# Reading an interface: a minibinder against a HigA antidote protein

The surface our minibinder covers is a largely helical patch, with aromatic side chains in the middle and charged ones at the edges. It belongs to a HigA family addiction module antidote protein from Aurantimonadaceae.

Target sequence: MPSFARPIHPGEYLREEYLVPLGLSAGSLARRLSLPRTRIERIVKKEVGISSDTALRLGRYFGTRQQFWTNFQHAYELETGARTLAGELEAITPRSEEQGAA

Starting binder: MSKLEKLEKKYSKKVDISLTMFKVKGKLRINAHIDYKGNLFLFRVDPDTVRFIPIGSDSKEFEEIAEILEKLVPELRKLIKELQQ

Computed backbone of the complex, before any changes:
């Protein structure tokens, strides 16, 4: 079966490309960000997305561009949303396809 | 300005590039984030390998940044080797 690449949740990227390599736990990161431990835990478990508040703190701590984590979250939401909403989106007639006399 | 920051600025004229460097098990690694036309391209550069981390499967904009990557990746690997000495 050909596979489509699955969307990568930003929490998975945070865990695999920052926390694991640096030896940081979710609790340790939460303390450094001045956030509740459960917020970071839920993000790395892919249970919730990255809010703008958390995104700004991550950018400051890791030195990534300020917009990176929010842009990642948006890309994830659009890709997953496009899959989830496909039928509903198909039911919407683009304005350019609307017929005047119809 | 560090050599990493200089590379970041050198290549950020037409695309937004963010580079972070750290050690993993004693070896240097660079995470490279490129934002081009609202698309994210993520690379992991290790001393001996480069790995593209996919976000979505069909970004044709990847071809448009290929010339930048062909120049940037070797410079990042050279920097890792210089600092790892």
């Amino acid at each position: 079966m050909p596979s489509f690449a699955r969307p990568i949740h930003p929490g998975e990227y945070l865990r695999e490309e920052y926390l694991v390599p640096l030896g940081l736990s979710a609790g340790s990161l939460a303390r450094r960000l001045s956030l509740p431990r459960t917020r970071i835990e839920r993000i790395v478990k892919k249970e919730v997305g990255i809010s703008s508040d958390t995104a700004l703190r991550l950018g400051r701590y890791f030195g990534t561009r300020q917009q990176f984590w929010t842009n990642f979250q948006h890309a994830y939401e659009l890709e997953t949303g496009a899959r989830t909403l496909a039928g509903e989106l198909e039911a919407i007639t683009p304005r350019s396809e609307e017929q005047g006399a119809a | 300005m560090s050599k990493l920051e200089k590379l970041e600025k050198k290549y950020s004229k037409k695309v937004d590039i963010s580079l972070t460097m750290f050690k993993v098990k004693g070896k240097l690694r660079i995470n490279a984030h490129i934002d081009y036309k609202g698309n994210l391209f993520l690379f992991r550069v290790d001393p001996d390998t480069v790995r593209f981390i996919p976000i979505g499967s069909d970004s044709k904009e990847f071809e448009e940044i290929a010339e930048i990557l062909e120049k940037l990746v070797p410079e990042l690997r050279k920097l890792i080797k210089e600092l790892q000495q």

Four binder strands lie across the target's Y13, Y18, F68 and F72, with its E17 and R65 on the flanks. All structures and binding effects here are computed predictions, not laboratory measurements. Each variant makes swaps in the parent, the best binder so far.

## 1. T20V, I55V, G56N

How do these swaps affect the predicted favourability of binding?

Result: It rises greatly, and this variant becomes the parent. On strand 1, V20 gives up threonine's hydrogen bond to target Y18 for nonpolar contact with that residue. In a loop, V55 keeps target F72 and adds I8, while N56 only grazes the target. Binder S57 gains a hydrogen bond to target E79. Better hydrophobic fit may explain the gain, but no swap is isolated.

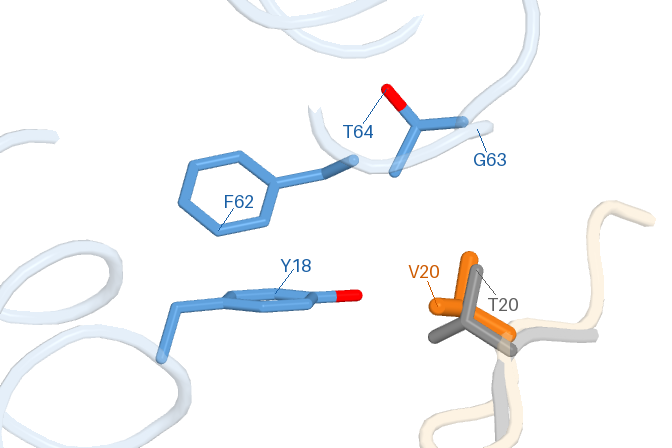
T20V beside target Y18, F62, G63 and T64, with the old side chain gray, the new one orange and target residues blue. These views use one predicted model apiece and draw its polar contacts as dashes; only those that persist from model to model count as bonds in the text.

## 2. D35E, L40V

Do these swaps make a better predicted binder?

Result: Yes, plainly, and both carry forward. On strand 2, D35 hydrogen-bonds to target N71. E35, one carbon longer, keeps that bond, rests against target F68 and forms a salt bridge with R65. On strand 3, V40 holds target F72 and adds F68. The extra reach probably helps, though valine may share the credit.

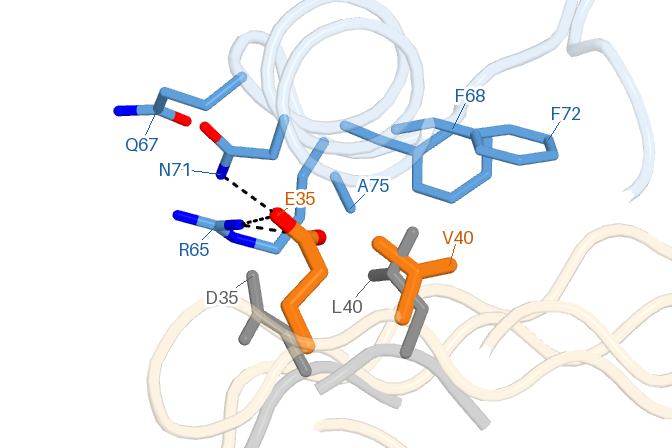
D35E and L40V near target R65, F68, N71 and F72.

## 3. E35R, L42F

In which direction, if any, does predicted binding move?

Result: Steeply downward, so the parent stays. R35 keeps the hydrogen bond to target N71 but loses the salt bridge, bringing positive charge near target R65. On strand 3, F42 meets the same target rings as leucine: Y13, F68 and F72. Repulsion, crowding or both could be responsible.

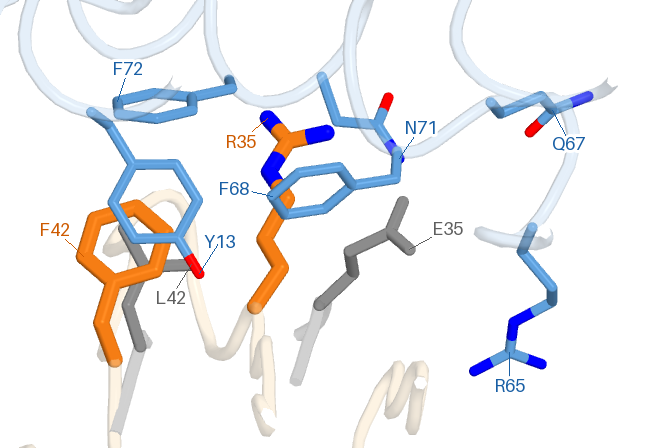
E35R and L42F near target Y13, R65, F68, N71 and F72.

## 4. F22V, P54H

Is this variant expected to bind more tightly or more loosely than the parent?

Result: Neither, and the parent stays. On strand 1, the smaller V22 keeps target L22 but loses Y18 and P21. On strand 4, H54 lies against target P7 and I8, where proline only brushes I8. A loss and a gain may be cancelling.

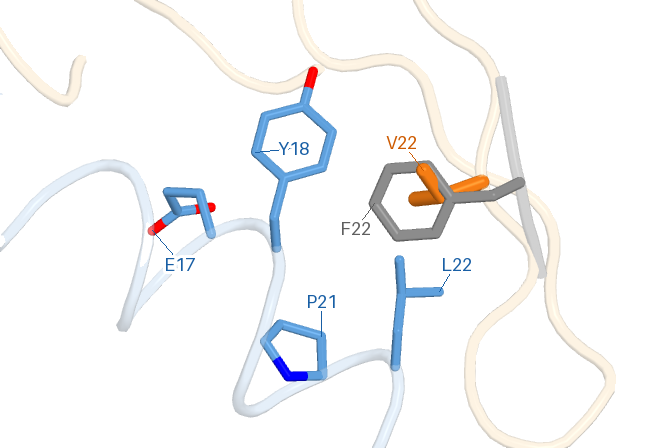
F22V beside target Y18, P21 and L22.

## 5. V24I, R44I

Would this variant be predicted to bind less well than the parent?

Result: No, about as well; the parent stays. I24 on strand 1 touches target P21, as valine does. I44 on strand 3 cannot keep the salt bridge to target E17, but binder R29 and R51 now pair with that acid and may compensate.

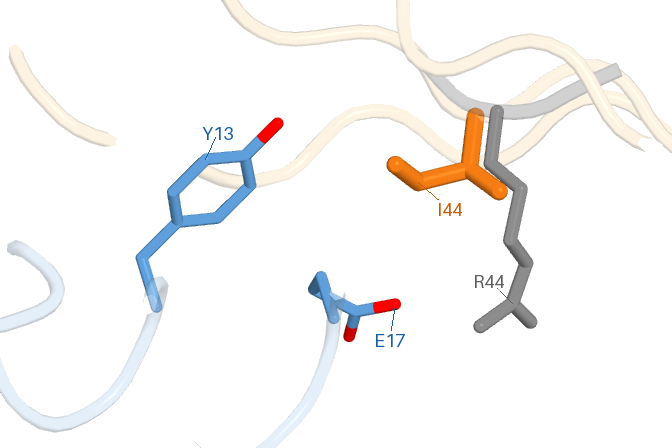
R44I beside target Y13 and E17.

## 6. G38N, I53M, S59E

What happens to the computed favourability of binding?

Result: It is essentially unaffected, and the parent stays. The flexible M53 on strand 4 retains target Y13 and E17 and also reaches I8. In the loops, N38 skims target A75 and E59 makes no lasting contact. Touching more of the target need not improve the prediction.

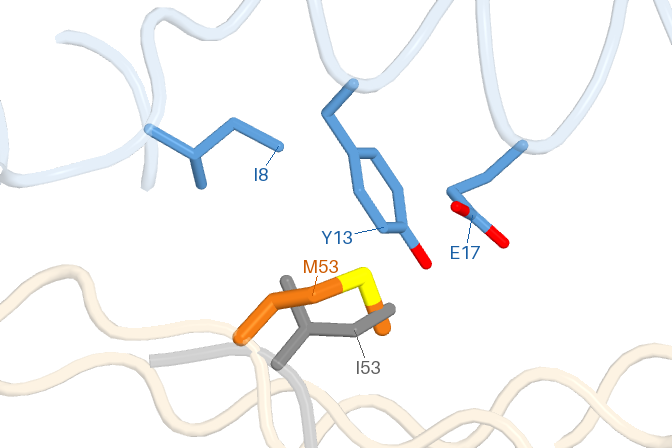
I53M beside target I8, Y13 and E17.

## 7. R29I, V40T, N56D

Does the modelled binder get better?

Result: No, much worse, so the parent stays. T40 replaces a methyl with a hydroxyl, loses target F72 and only grazes F68, suggesting that polarity suits this aromatic patch poorly. The other swaps may contribute: I29 on strand 2 loses arginine's faint contact with target E17 and P21, and D56 adds a charge while scarcely reaching the target.

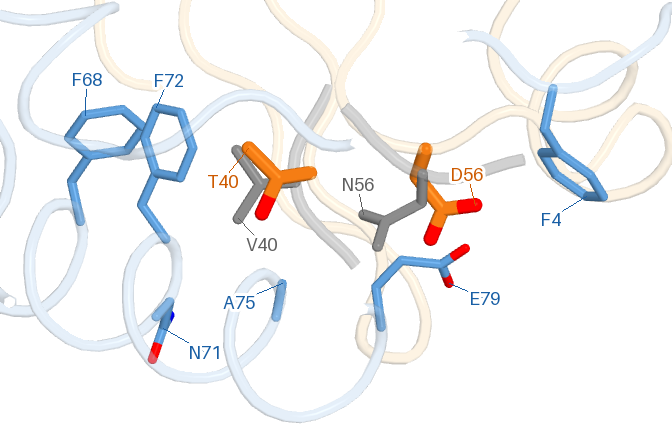
V40T and N56D with target F4, F68, F72 and E79.

## 8. S2T, V24A, S57A

Which way does predicted binding shift?

Result: Neither way, and the parent stays. Binder loop positions 2 and 57 make no stable contact before or after. A24 still touches target P21, as valine and isoleucine do, so this position seems tolerant of size.

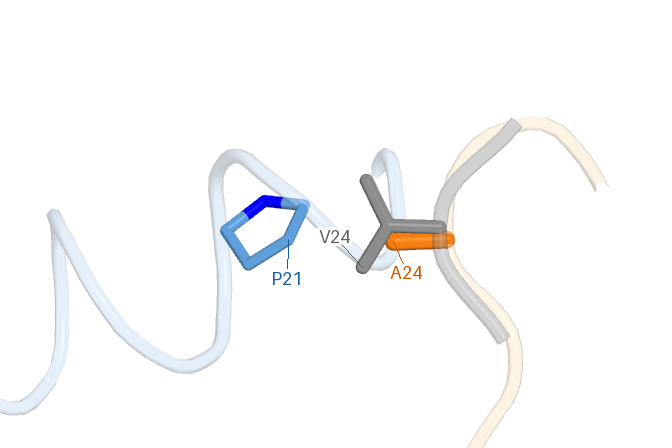
V24A beside target P21.

## 9. P54L, K71E

Would you expect tighter or looser binding than the parent's?

Result: The prediction is plainly tighter, and both swaps carry forward. Where proline only brushes target I8, L54 nestles against both I8 and F72. Binder position 71, on helix 2, has no lasting target contact with either charge. Leucine's hydrophobic contact is the likelier cause, although the swaps are not separated.

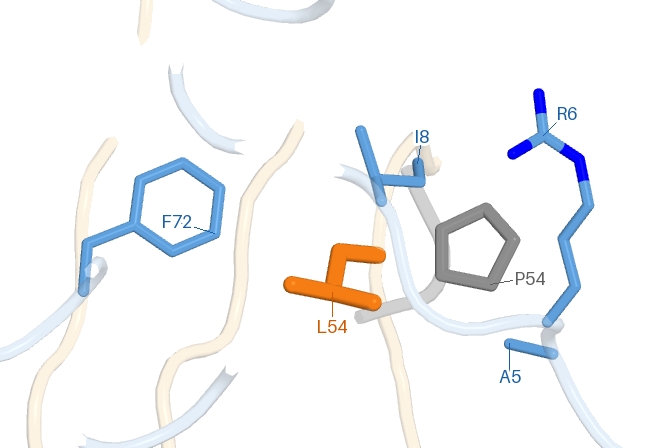
P54L beside target A5, R6, I8 and F72.

## 10. S18F, E35L, L54I

Is this variant predicted to bind less well?

Result: Yes, far less well; the parent stays. On strand 1, F18 spreads over target T64, R65 and F68 but loses serine's hydrogen bond to the R65 backbone. L35 loses both the salt bridge to target R65 and the hydrogen bond to N71. I54 keeps leucine's partners. Added hydrophobic surface apparently cannot replace these polar links.

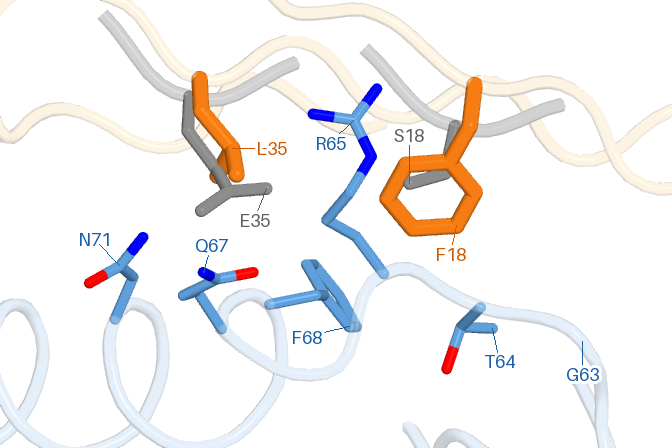
S18F and E35L near target T64, R65, F68 and N71.

## 11. S18I, I53V

How does the predicted favourability of binding respond?

Result: It drops sharply, and the parent stays. I18 still touches target T64 but has no hydroxyl to bond with the R65 backbone, and binder E35 loses its salt bridge too. The shorter V53 keeps target Y13 but not E17. Either swap could be costly.

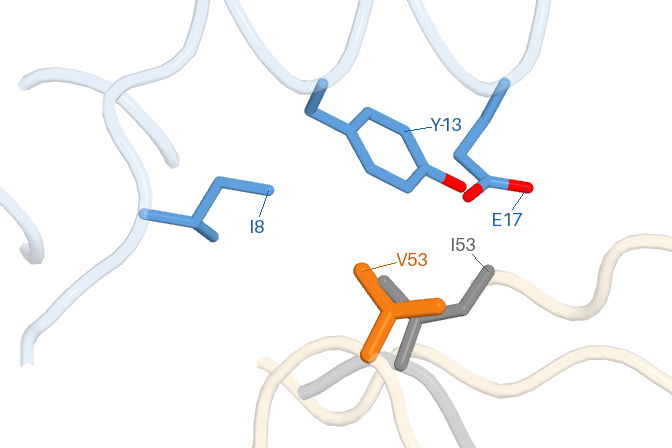
I53V beside target I8, Y13 and E17.

## 12. L42F, V55D

Do these swaps improve the binder in the model?

Result: No, they make it much worse, and the parent stays. F42 again keeps leucine's aromatic partners. V55 only skims target A5 in this parent, and D55 makes no lasting contact. These contacts do not explain the drop; a bulky ring or a poorly placed charge might.

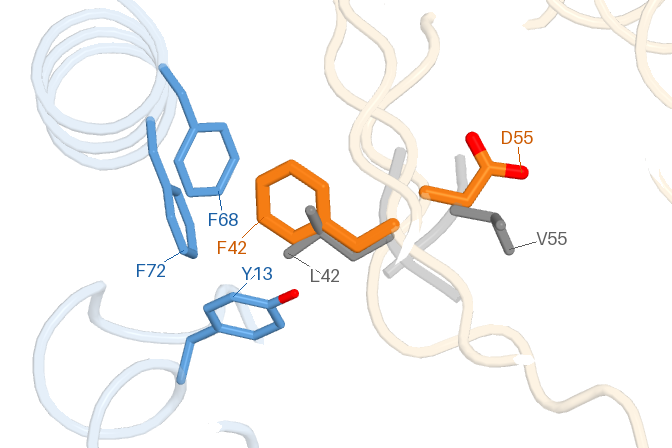
L42F and V55D with target Y13, F68 and F72.

## 13. D16G, D58T

What is the direction of any predicted change in binding?

Result: There is none to speak of, and the parent stays. G16 on strand 1 loses aspartate's salt bridge to target R65, while loop residue T58 loses faint contact with target P2 and S3. Binder E35 still pairs with R65, which may make D16 dispensable.

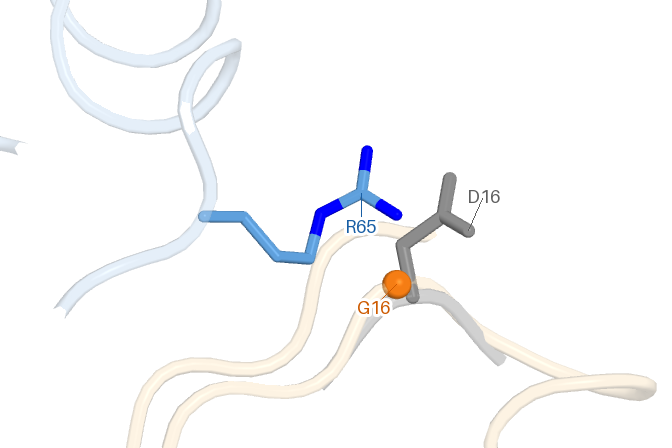
D16G beside target R65.

## 14. V20L, E35T, S57I

Is modelled binding tighter or looser than the parent's?

Result: Much looser, so the parent stays. L20 keeps target Y18 and adds F62 and T64, while I57 stays out of contact. The short, uncharged T35 loses target R65 and F68 and hardly reaches N71. That loss looks the likeliest cause, though leucine could also be too large.

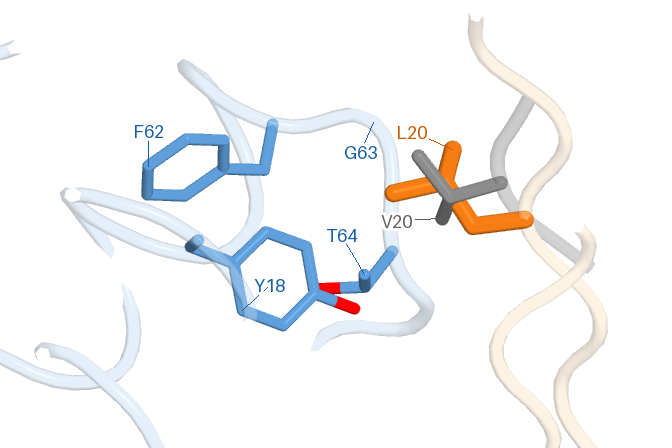
V20L beside target Y18, F62 and T64.

## 15. F22Y, L54V

Would the model have this variant bind less well?

Result: Yes, by a wide margin; the parent stays. Y22 gains a hydrogen bond to the backbone of target E17 but loses P21. The shorter V54 loses target F72 and only grazes I8. The new bond seems not to repay the lost nonpolar contact.

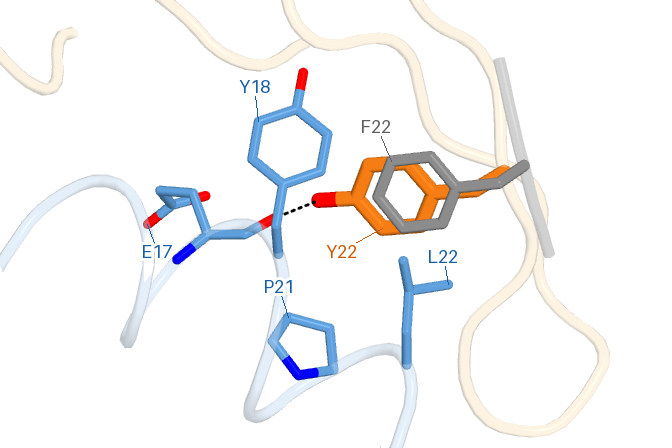
F22Y beside target E17, Y18, P21 and L22.

## 16. R29E, E35Y, D58V

How is the computed favourability of binding affected?

Result: It falls a long way, and the parent stays. Y35 rests against target N71 with neither glutamate's hydrogen bond nor its salt bridge to R65. E29 and V58 lose only faint contacts, though E29 may be repelled by target E17. Binder V20 and F22 also slip off target Y18, suggesting a wider disturbance.

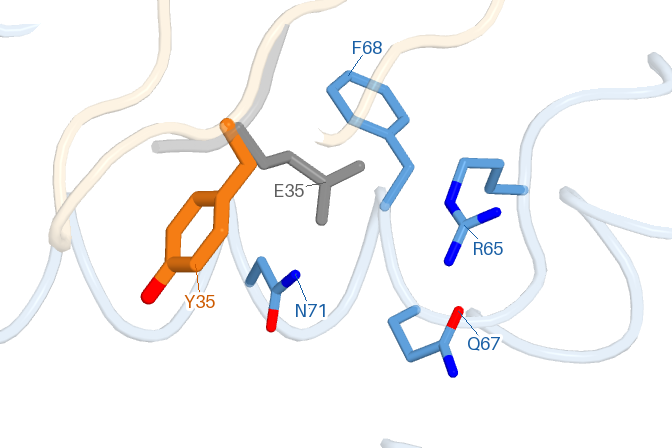
E35Y beside target R65, F68 and N71.

## 17. F22W, E35M, L42F

Is this a better predicted binder?

Result: No, a far worse one; the parent stays. W22 keeps target Y18 and L22 but loses P21. M35 has roughly glutamate's reach without its charge, and touches only target N71. F42 again finds no new partner. Any of these could contribute.

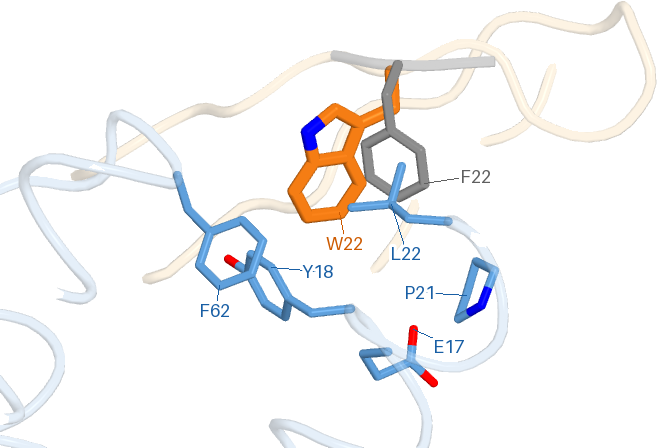
F22W beside target Y18, P21 and L22.

## 18. V40N, I53L, L54Q

Does predicted binding go up, down or nowhere?

Result: Far down, and the parent stays. L53 preserves isoleucine's contacts. The polar N40 only grazes target F72, and Q54 leaves that ring, despite gaining a hydrogen bond to the backbone of target I8. Binder E35 also loses its salt bridge. Withdrawing hydrophobic cover from target F72 is a plausible cause.

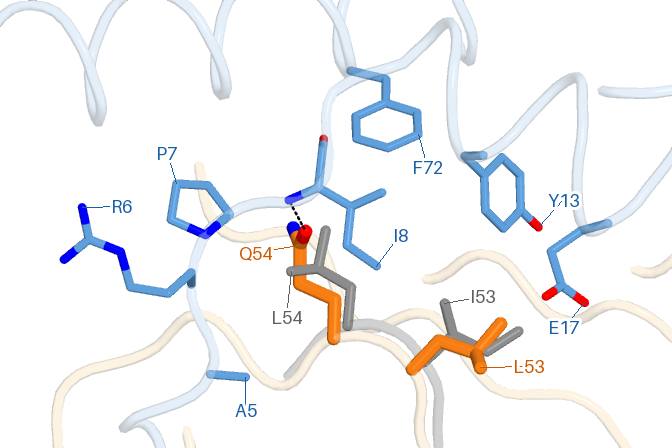
L54Q and I53L near target I8, Y13, E17 and F72.

## What the target wants

The best design is variant 9, carrying T20V, D35E, L40V, P54L, I55V, G56N and K71E. It is predicted to bind far better than the start, with a confidently modelled interface.

Final binder: MSKLEKLEKKYSKKVDISLVMFKVKGKLRINAHIEYKGNVFLFRVDPDTVRFILVNSDSKEFEEIAEILEELVPELRKLIKELQQ

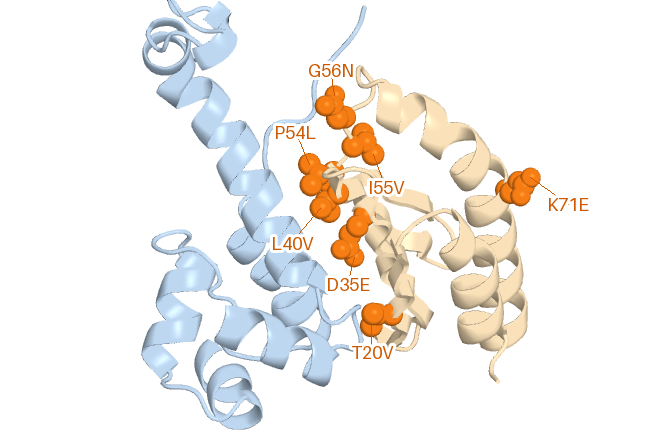
The final complex, with the target pale blue, the binder pale orange and side chains that differ from the start as orange spheres.

Since swaps always come in groups, each preference is an inference. The predictions favor moderately sized hydrophobic side chains against the target's rings: binder V20 at Y18, L42 among Y13, F68 and F72, and V40 and L54 at F72. Binder F22 covers target Y18, P21 and L22, and I53 lies against target Y13 and E17, where methionine also appears acceptable.

Among polar links, they favor a long acid at binder position 35, spanning target R65 and N71, and a small hydroxyl at 18 for the target's R65 backbone. Binder N31 and H33 hydrogen-bond to the target's E17 backbone and tyrosines, respectively, but are never swapped. Binder positions 16, 24 and 44 seem more forgiving.

The predictions argue against removing the acid at binder position 35, putting large hydrophobic residues at 18, making 40 polar, enlarging 42 or 22, and placing valine or glutamine at 54.